# Fitting a Helical Minibinder to a Bacterial Peroxiredoxin

A proline sits at the start of a helix, just ahead of a cysteine, in our target, a bacterial thioredoxin-dependent peroxiredoxin. The site around it also offers a methionine, tyrosines and a scattering of lysines.

Target sequence: MKKLPNFTLSLIDGSVLKSSAITSKTILFFYPKAMTPGCTVEVNEFQSNLNKFQKLAFTIIGCSKDPIENNIKFAEKYKLKYSLASDLTDVCEKLGIWIEKSMYGKKYFGIDRSTFMIDSKGKLFKQWNKVKVKDHVKEVLEIAKNCP

Starting binder, 93 residues: DEEFIELFLDQLRELIEELAEEPDEDYMEVLREIVEIIDEFSDDNDNEEAAEEIKEVVGEIIRQSDDMREAAMEVVDIVLEIIEEYRRRRRRR

Predicted structure:
Amino acid sequence: MKKLPNFTLSLIDGSVLKSSAITSKTILFFYPKAMTPGCTVEVNEFQSNLNKFQKLAFTIIGCSKDPIENNIKFAEKYKLKYSLASDLTDVCEKLGIWIEKSMYGKKYFGIDRSTFMIDSKGKLFKQWNKVKVKDHVKEVLEIAKNCP
Amino acid sequence: DEEFIELFLDQLRELIEELAEEPDEDYMEVLREIVEIIDEFSDDNDNEEAAEEIKEVVGEIIRQSDDMREAAMEVVDIVLEIIEEYRRRRRRR
């Protein structure tokens, strides 16, 4: 298992999450832009399965580079019962998921849709990159059953 | 399915209006999500002909535009139109 790099995320409740302070099983997923269709499906799929993750002793945190206010609105609109966070610094960069994207010759930087499964010792157990939202949460939940 | 995509495109139109003063990068993320949803639509619903036509039209709009908000609004409208036309053709068969 790999150690996570040191980082701090700003949670929508005003608190912070330090990677060095993670001591329980955690799903940390990253979405490109709050309120967009795929991100909306993704946050709602995690919400629909939240009880199952909690029975496996997992906390769920979703993260993007949206301002805190926008992630607050996102969580409130969809009545999420798990936390969202904003990367206001360079967390995505440190995790290698702030990538140059290209679409029809137009280039821009954005978040590579990713999911990090963190075990009870704060170690990275599994990572998904280039996530396609369909069936993703179902796969994460299945792998979660094996996370120590 | 087609009803699911139409629902999200309607929600997207609302989002584009709320993002009215945002940088082009935000609209590029919107456009990318449309393309990705259309890809998933073609895989699961045997709508490959419609999905291919949509991607060709979307690509032309993106390549030719210098205003990504305007491009995103046009893409939403044209994708809905293509899906409805494909649905009409299927009913006539």

The binder begins with helix 1 against that proline, the target's Pro37. Helix 2 runs from there to the target's Met103, and helix 3 meets the target's Tyr104. Each round mutates the incumbent, the best design so far. All structures and binding effects here are computed predictions, with no experimental measurements behind them.

## Helices 2 and 3 across the site

Problem: In round 1, what does M28F do in the binder's helix 2?

Solution: It is computed to be neutral. Phe28 lies against the target's Met103, Lys106 and Tyr108, just as Met28 does, suggesting that either large hydrophobic side chain suits this patch. The starting design remains the incumbent.

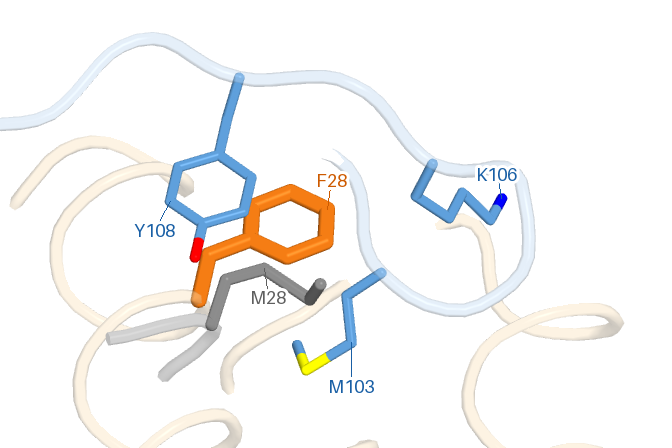
M28F beside the target's Met103, Lys106 and Tyr108, with the old side chain gray, the new one orange and target residues blue. Dashes in these pictures mark polar contacts in a single prediction; a bond that most other predictions lack is treated as absent in the text.

Problem: Round 2 puts E40W farther along helix 2. What follows?

Solution: Predicted binding hardly moves. The binder's Glu40 only grazes the target's Lys132, Val133 and Lys134, while tryptophan rests against the target's Val41 and Lys134. The added contact brings no clear gain, and glutamate stays.

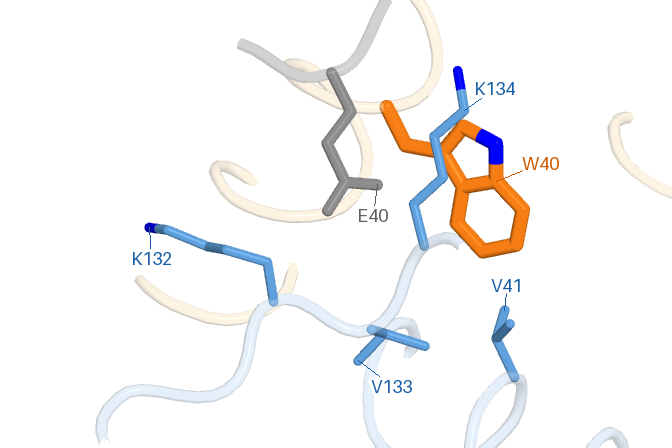
E40W with the target's Val41, Lys132, Val133 and Lys134.

Problem: How does V58R, in helix 3, fare in round 3?

Solution: The variant is far less likely to bind, by the model, and is dropped. The binder's Val58 just brushes the target's Tyr104, and with arginine no reliable complex emerges. A long, charged side chain may disturb the packing of the binder's own helices.

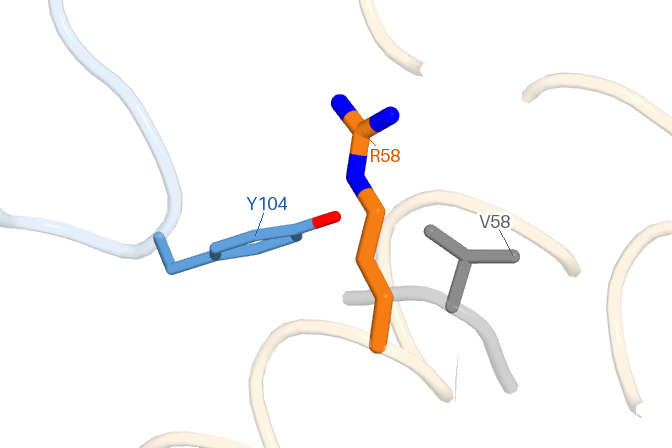
V58R near the target's Tyr104.

Problem: What comes of E29F/E33L/E36D/K55E in round 4?

Solution: The set is computed to be strongly unfavorable, with no dependable placement, and is discarded. In the incumbent, Glu29 forms a salt bridge with the target's Lys101. The binder's Glu33 pairs with the target's Arg113 and hydrogen-bonds to its Thr36 and the backbone of Gly38 and Cys39. Phenylalanine and leucine cannot make those bonds, a plausible cost, though the other mutations may contribute.

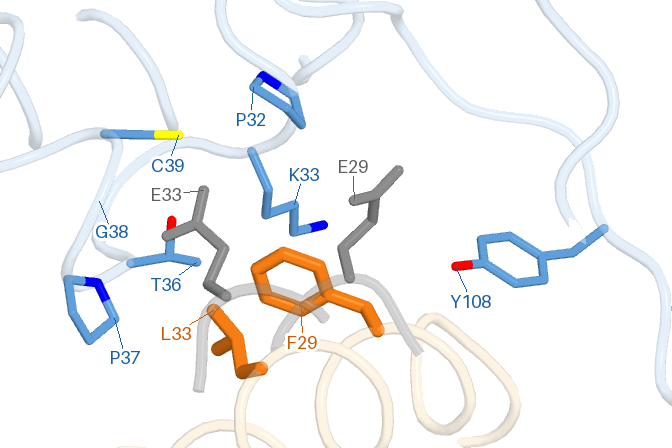
E29F and E33L with the target's Pro32, Lys33, Thr36 through Cys39, and Tyr108.

Problem: Round 5 tries E36V/D44E/R63M/M68S around the rim. What happens?

Solution: By the model, binding becomes much less likely, so the incumbent stands. The binder's Arg63 leans on the target's Tyr104, but the other mutated residues make little or no contact. The variant has no trustworthy pose, and the old contacts do not explain why.

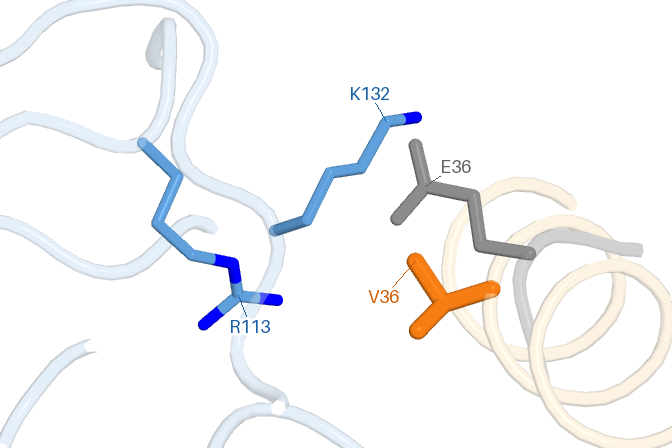
E36V, laid onto the earlier design's pose, with the target's Arg113 and Lys132.

Problem: What is the effect of R32Y, in helix 2, in round 6?

Solution: The computed effect is negligible, and arginine stays. The binder's Arg32 hydrogen-bonds to the target's Tyr108 and Ser102 backbone, but sits near the like-charged Lys101. Tyrosine keeps only the Met103 contact, and the binder's Lys55 loses its backbone bond to the target's Tyr104. Relief from repulsion may offset the lost bonds.

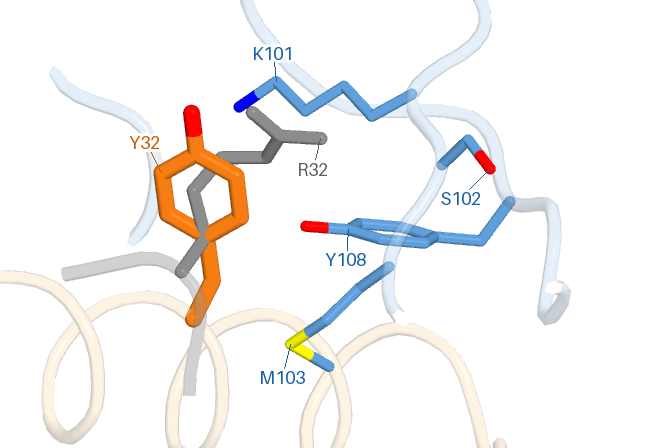
R32Y with the target's Lys101, Ser102, Met103 and Tyr108.

## Helix 1 and the flanks of the interface

Problem: Round 7 shortens a helix 1 side chain with L19V. Does the prediction change?

Solution: It stays about level, and the mutation is not kept. The binder's Leu19 touches the target's Lys33, which valine no longer reaches. The binder's Glu29 picks up contact with that lysine and may compensate.

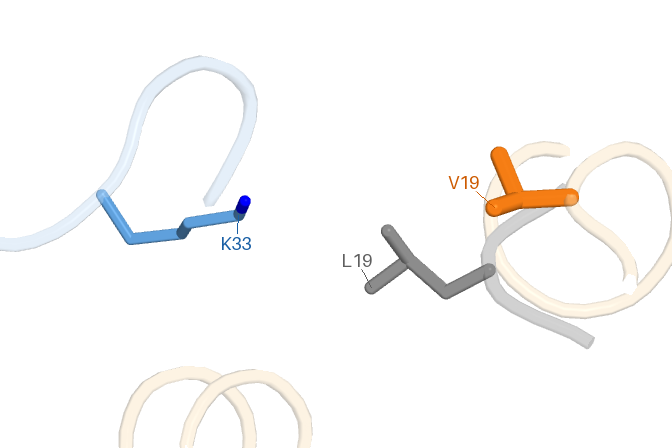
L19V near the target's Lys33.

Problem: Where does E25K/L31W/I62Y lead in round 8?

Solution: This design is far less likely to bind, by the model, and is set aside. The binder's Glu25 and Leu31 only skim the target, while Ile62 nestles against the target's Met103, Tyr104 and Lys106. No convincing complex forms. The larger rings may crowd this region, but no mutation is tested separately.

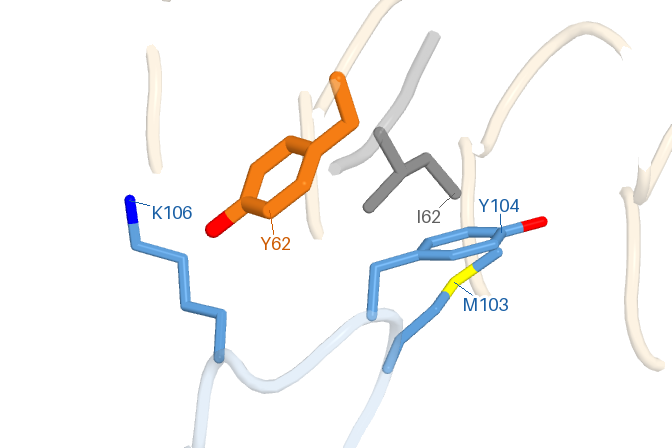
I62Y with the target's Met103, Tyr104 and Lys106.

Problem: What does round 9 show for L31E/I37V/D44Q?

Solution: The combination is computed to be very unfavorable and is dropped, its docking left uncertain. It puts a charge at the binder's position 31, close to the target's Met103, and trims the binder's Ile37, which covers the target's Pro37. Either could weaken hydrophobic packing. The binder's Asp44 has no steady contact to lose.

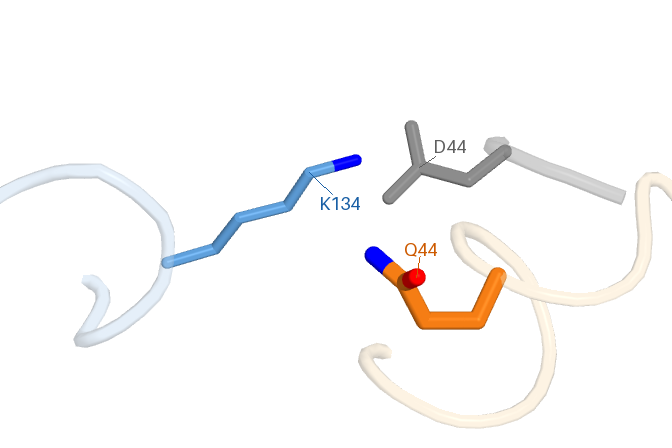
D44Q, laid onto the earlier design's pose, near the target's Lys134.

Problem: Round 10 reverses a charge in helix 3 with R63E. How does the model respond?

Solution: Binding is about as likely as before, by the model, so arginine remains. Both side chains lie against the target's Tyr104, which suggests that this contact depends little on the sign of the charge.

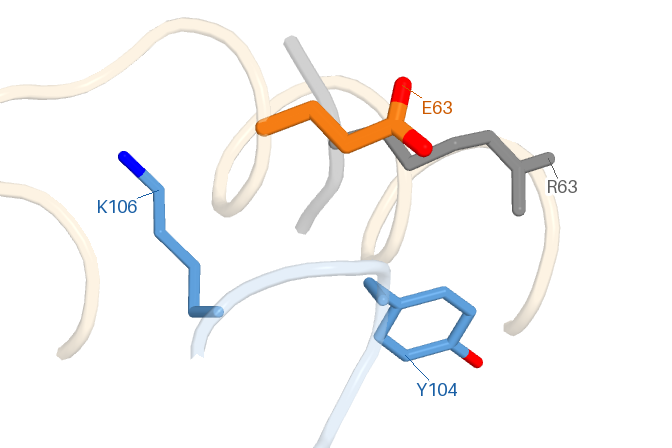
R63E beside the target's Tyr104 and Lys106.

## Around the target's Thr36, Pro37 and Lys101

Problem: In round 11, E33D shortens an acid in helix 2. What results?

Solution: The mutation is computed to be favorable and gives a new incumbent. Asp33 keeps the bonds to the target's Thr36, Arg113 and Gly38–Cys39 backbone, and adds close contact with Pro37 and Gly38. The binder's Glu40 also gains a hydrogen bond to the target's Val133 backbone. The shorter acid may let the helix settle closer.

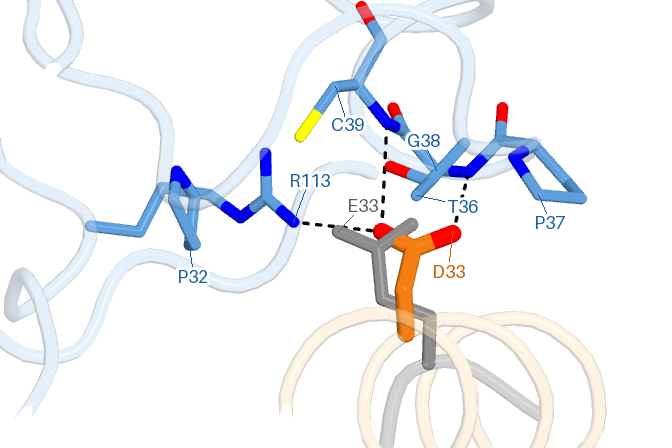
E33D with the target's Pro32, Thr36 through Cys39, and Arg113.

Problem: How does E3Y/Q11H/R32I/D33E compare in round 12?

Solution: It is more likely to bind, by the model, and becomes the incumbent. The pose shifts. Tyr3, where glutamate had no steady partner, touches the target's Val41 and hydrogen-bonds to its Asn44. The binder's His11, Phe4 and Leu7 gather on the target's Pro37 as Phe8 leaves it.

In helix 2, Ile32 meets the target's Met103 and Tyr108 without bringing a positive charge near Lys101. The restored Glu33 now pairs with the target's Lys33 instead of Arg113, and the binder's Glu29 loses its bridge to Lys101. No single mutation can claim the gain.

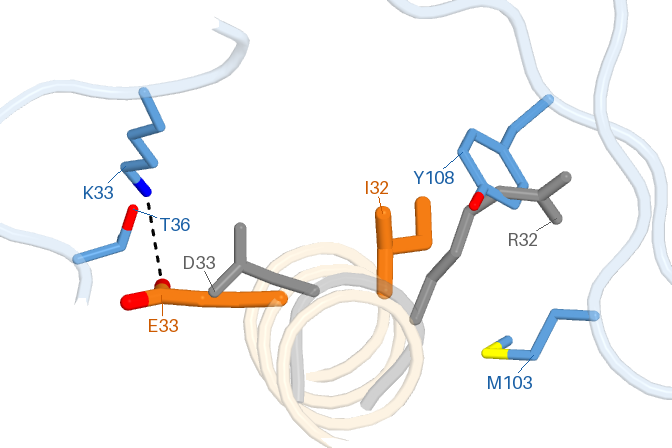
D33E and R32I with the target's Lys33, Thr36, Met103 and Tyr108, the old binder laid onto the new pose.

Problem: What does E36D do on its own in round 13?

Solution: It is computed to be unfavorable and is not kept. In the shifted pose, the binder's Glu36 forms a salt bridge with the target's Lys101 and a hydrogen bond with Tyr108. Aspartate scarcely reaches either. The charge is the same, so length appears to matter.

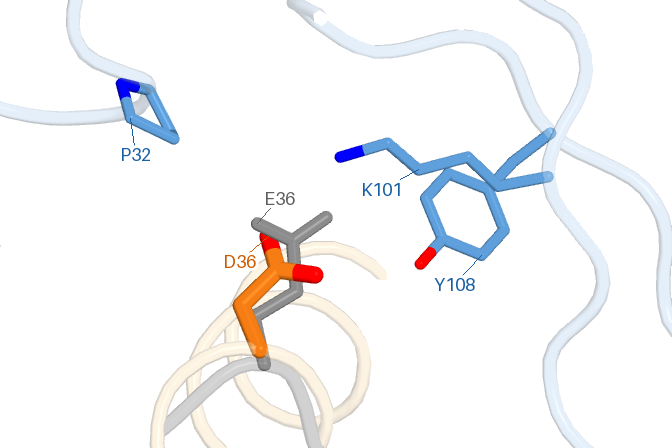
E36D with the target's Pro32, Lys101 and Tyr108.

Problem: Round 14 brings in aliphatic side chains with Y3I/I32L/E36L/R63I. What is the outcome?

Solution: The model rates binding far less likely, and the incumbent holds. The pose moves again. The binder's Ile3 and Leu36 find no steady partners, Leu32 keeps the target's Met103 but loses Tyr108, and Phe4 leaves the target's Pro37. Ile63 remains peripheral. Losing the bonds at position 36 fits round 13, though the blame may be shared.

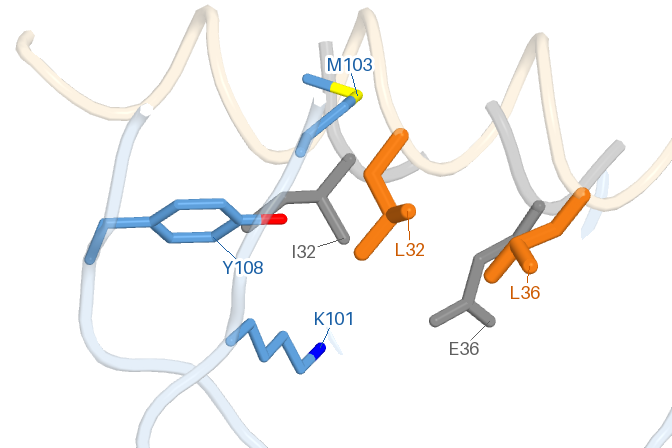
I32L and E36L with the target's Lys101, Met103 and Tyr108, the old binder laid onto the new pose.

## The Met103 patch and the acids of helix 2

Problem: What does the model make of E33M/I37V/V58A/I62H in round 15?

Solution: The set is computed to be highly unfavorable and is discarded without a credible pose. It removes the acid paired with the target's Lys33, shrinks the binder's Ile37 and Val58, and places polar histidine by the target's Met103 and Tyr104. Any of these could be costly.

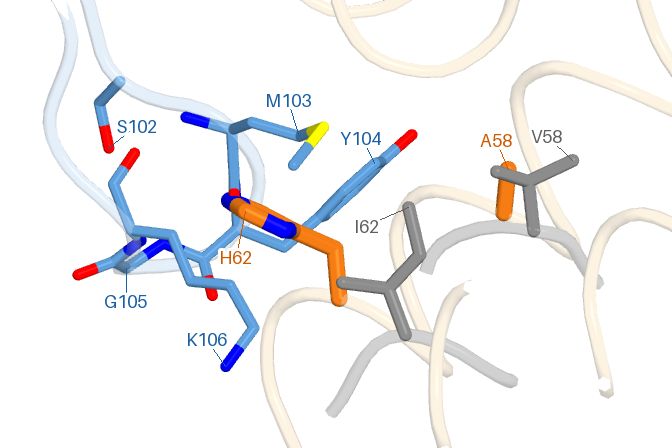
I62H and V58A, laid onto the earlier design's pose, with the target's Ser102 through Lys106.

Problem: Round 16 combines M28F/E29Q/E40D in helix 2. How does it fare?

Solution: The variant is more likely to bind, by the model, and takes over as incumbent. Phe28 retains the target's Met103 and Lys106, while position 29 still has no steady partner. The binder's Asp40 keeps the salt bridge to the target's Arg113 and rests on Gly38 instead of hydrogen-bonding to it. The binder's Asp44 gains a bridge to the target's Lys134, which may help. M28F was neutral in the earlier pose, and the gain cannot be assigned to one mutation.

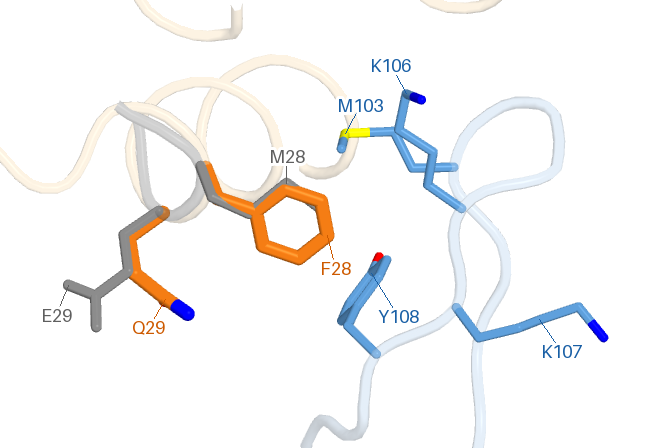
M28F and E29Q with the target's Met103, Lys106, Lys107 and Tyr108.

## Helices 4 and 1

Problem: What follows from E74K, in helix 4, in round 17?

Solution: The swap is computed to make little difference and is not adopted. Neither side chain makes steady contact with the target, which probably explains why the reversal is tolerated.

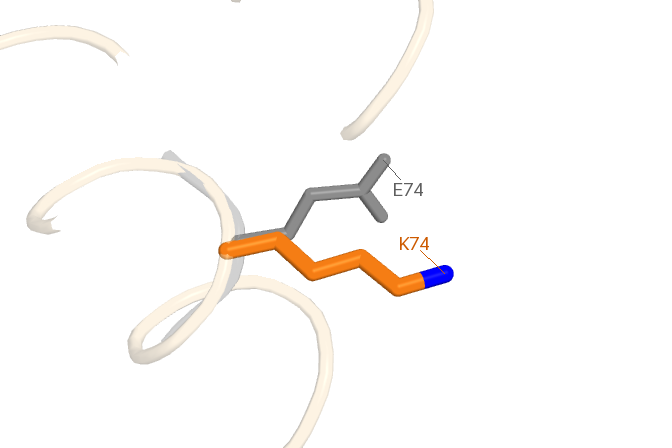
E74K, with no target residue close enough to be drawn.

Problem: In round 18, what does F4L do in helix 1?

Solution: It is computed to be strongly unfavorable, so phenylalanine stays. The binder's Phe4 covers the target's Pro37 and Gly38, whereas leucine touches only the proline. New contacts from the binder's Phe8 and Val58 do not make up the difference. A flat ring probably fits the backbone exposed at glycine better than a branched chain does.

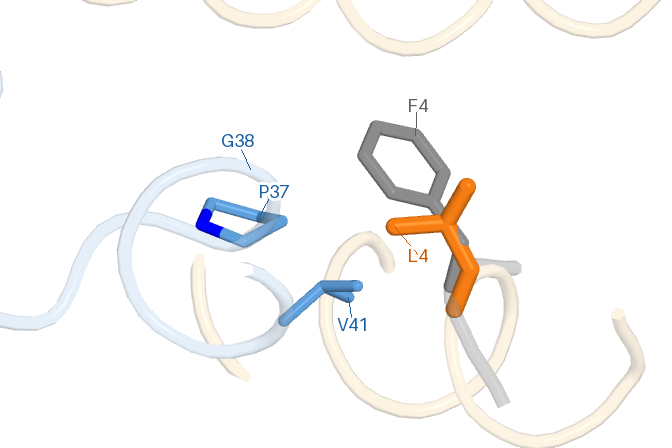
F4L with the target's Pro37, Gly38 and Val41.

## What this target wants

The best design overall comes from round 16 and carries E3Y/Q11H/M28F/E29Q/R32I/E40D. It has a confidently predicted interface and is far more likely to bind than the start, by the model.

Final sequence: DEYFIELFLDHLRELIEELAEEPDEDYFQVLIEIVEIIDDFSDDNDNEEAAEEIKEVVGEIIRQSDDMREAAMEVVDIVLEIIEEYRRRRRRR

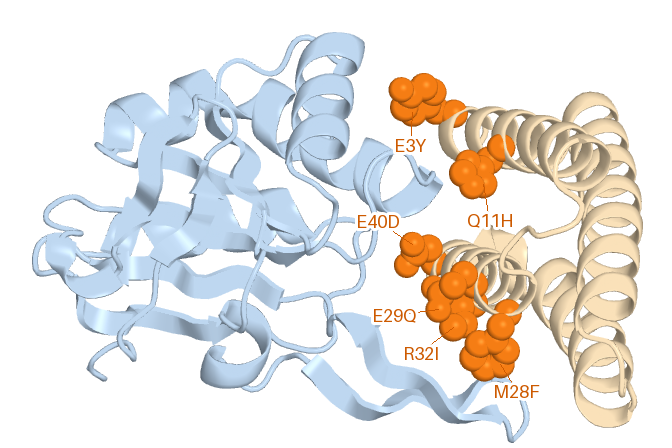
The final complex, with the target pale blue, the binder pale orange and side chains that differ from the start as orange spheres.

The predictions favor covering two hydrophobic patches. The target's Pro37 takes the binder's Phe4, Leu7, His11 and Ile37, with the clearest evidence for a ring at position 4. The target's Met103 takes the binder's Phe28, Leu31, Ile32, Val35 and Ile62.

Around these patches, the predictions favor acids of suitable length. The binder's Glu36 reaches the target's Lys101 and Tyr108, Asp40 pairs with the target's Arg113, and Asp44 with its Lys134. The binder's position 33 is acidic in every incumbent, and its Tyr3 adds a hydrogen bond to the target's Asn44.

The model argues against shrinking the binder's Phe4 or Glu36, or putting arginine at position 58. Replacing interface acids with hydrophobic residues, or putting bulky or polar side chains at 31 and 62, also fares poorly, though only in combinations. The binder's positions 63 and 74 each tolerate a charge reversal.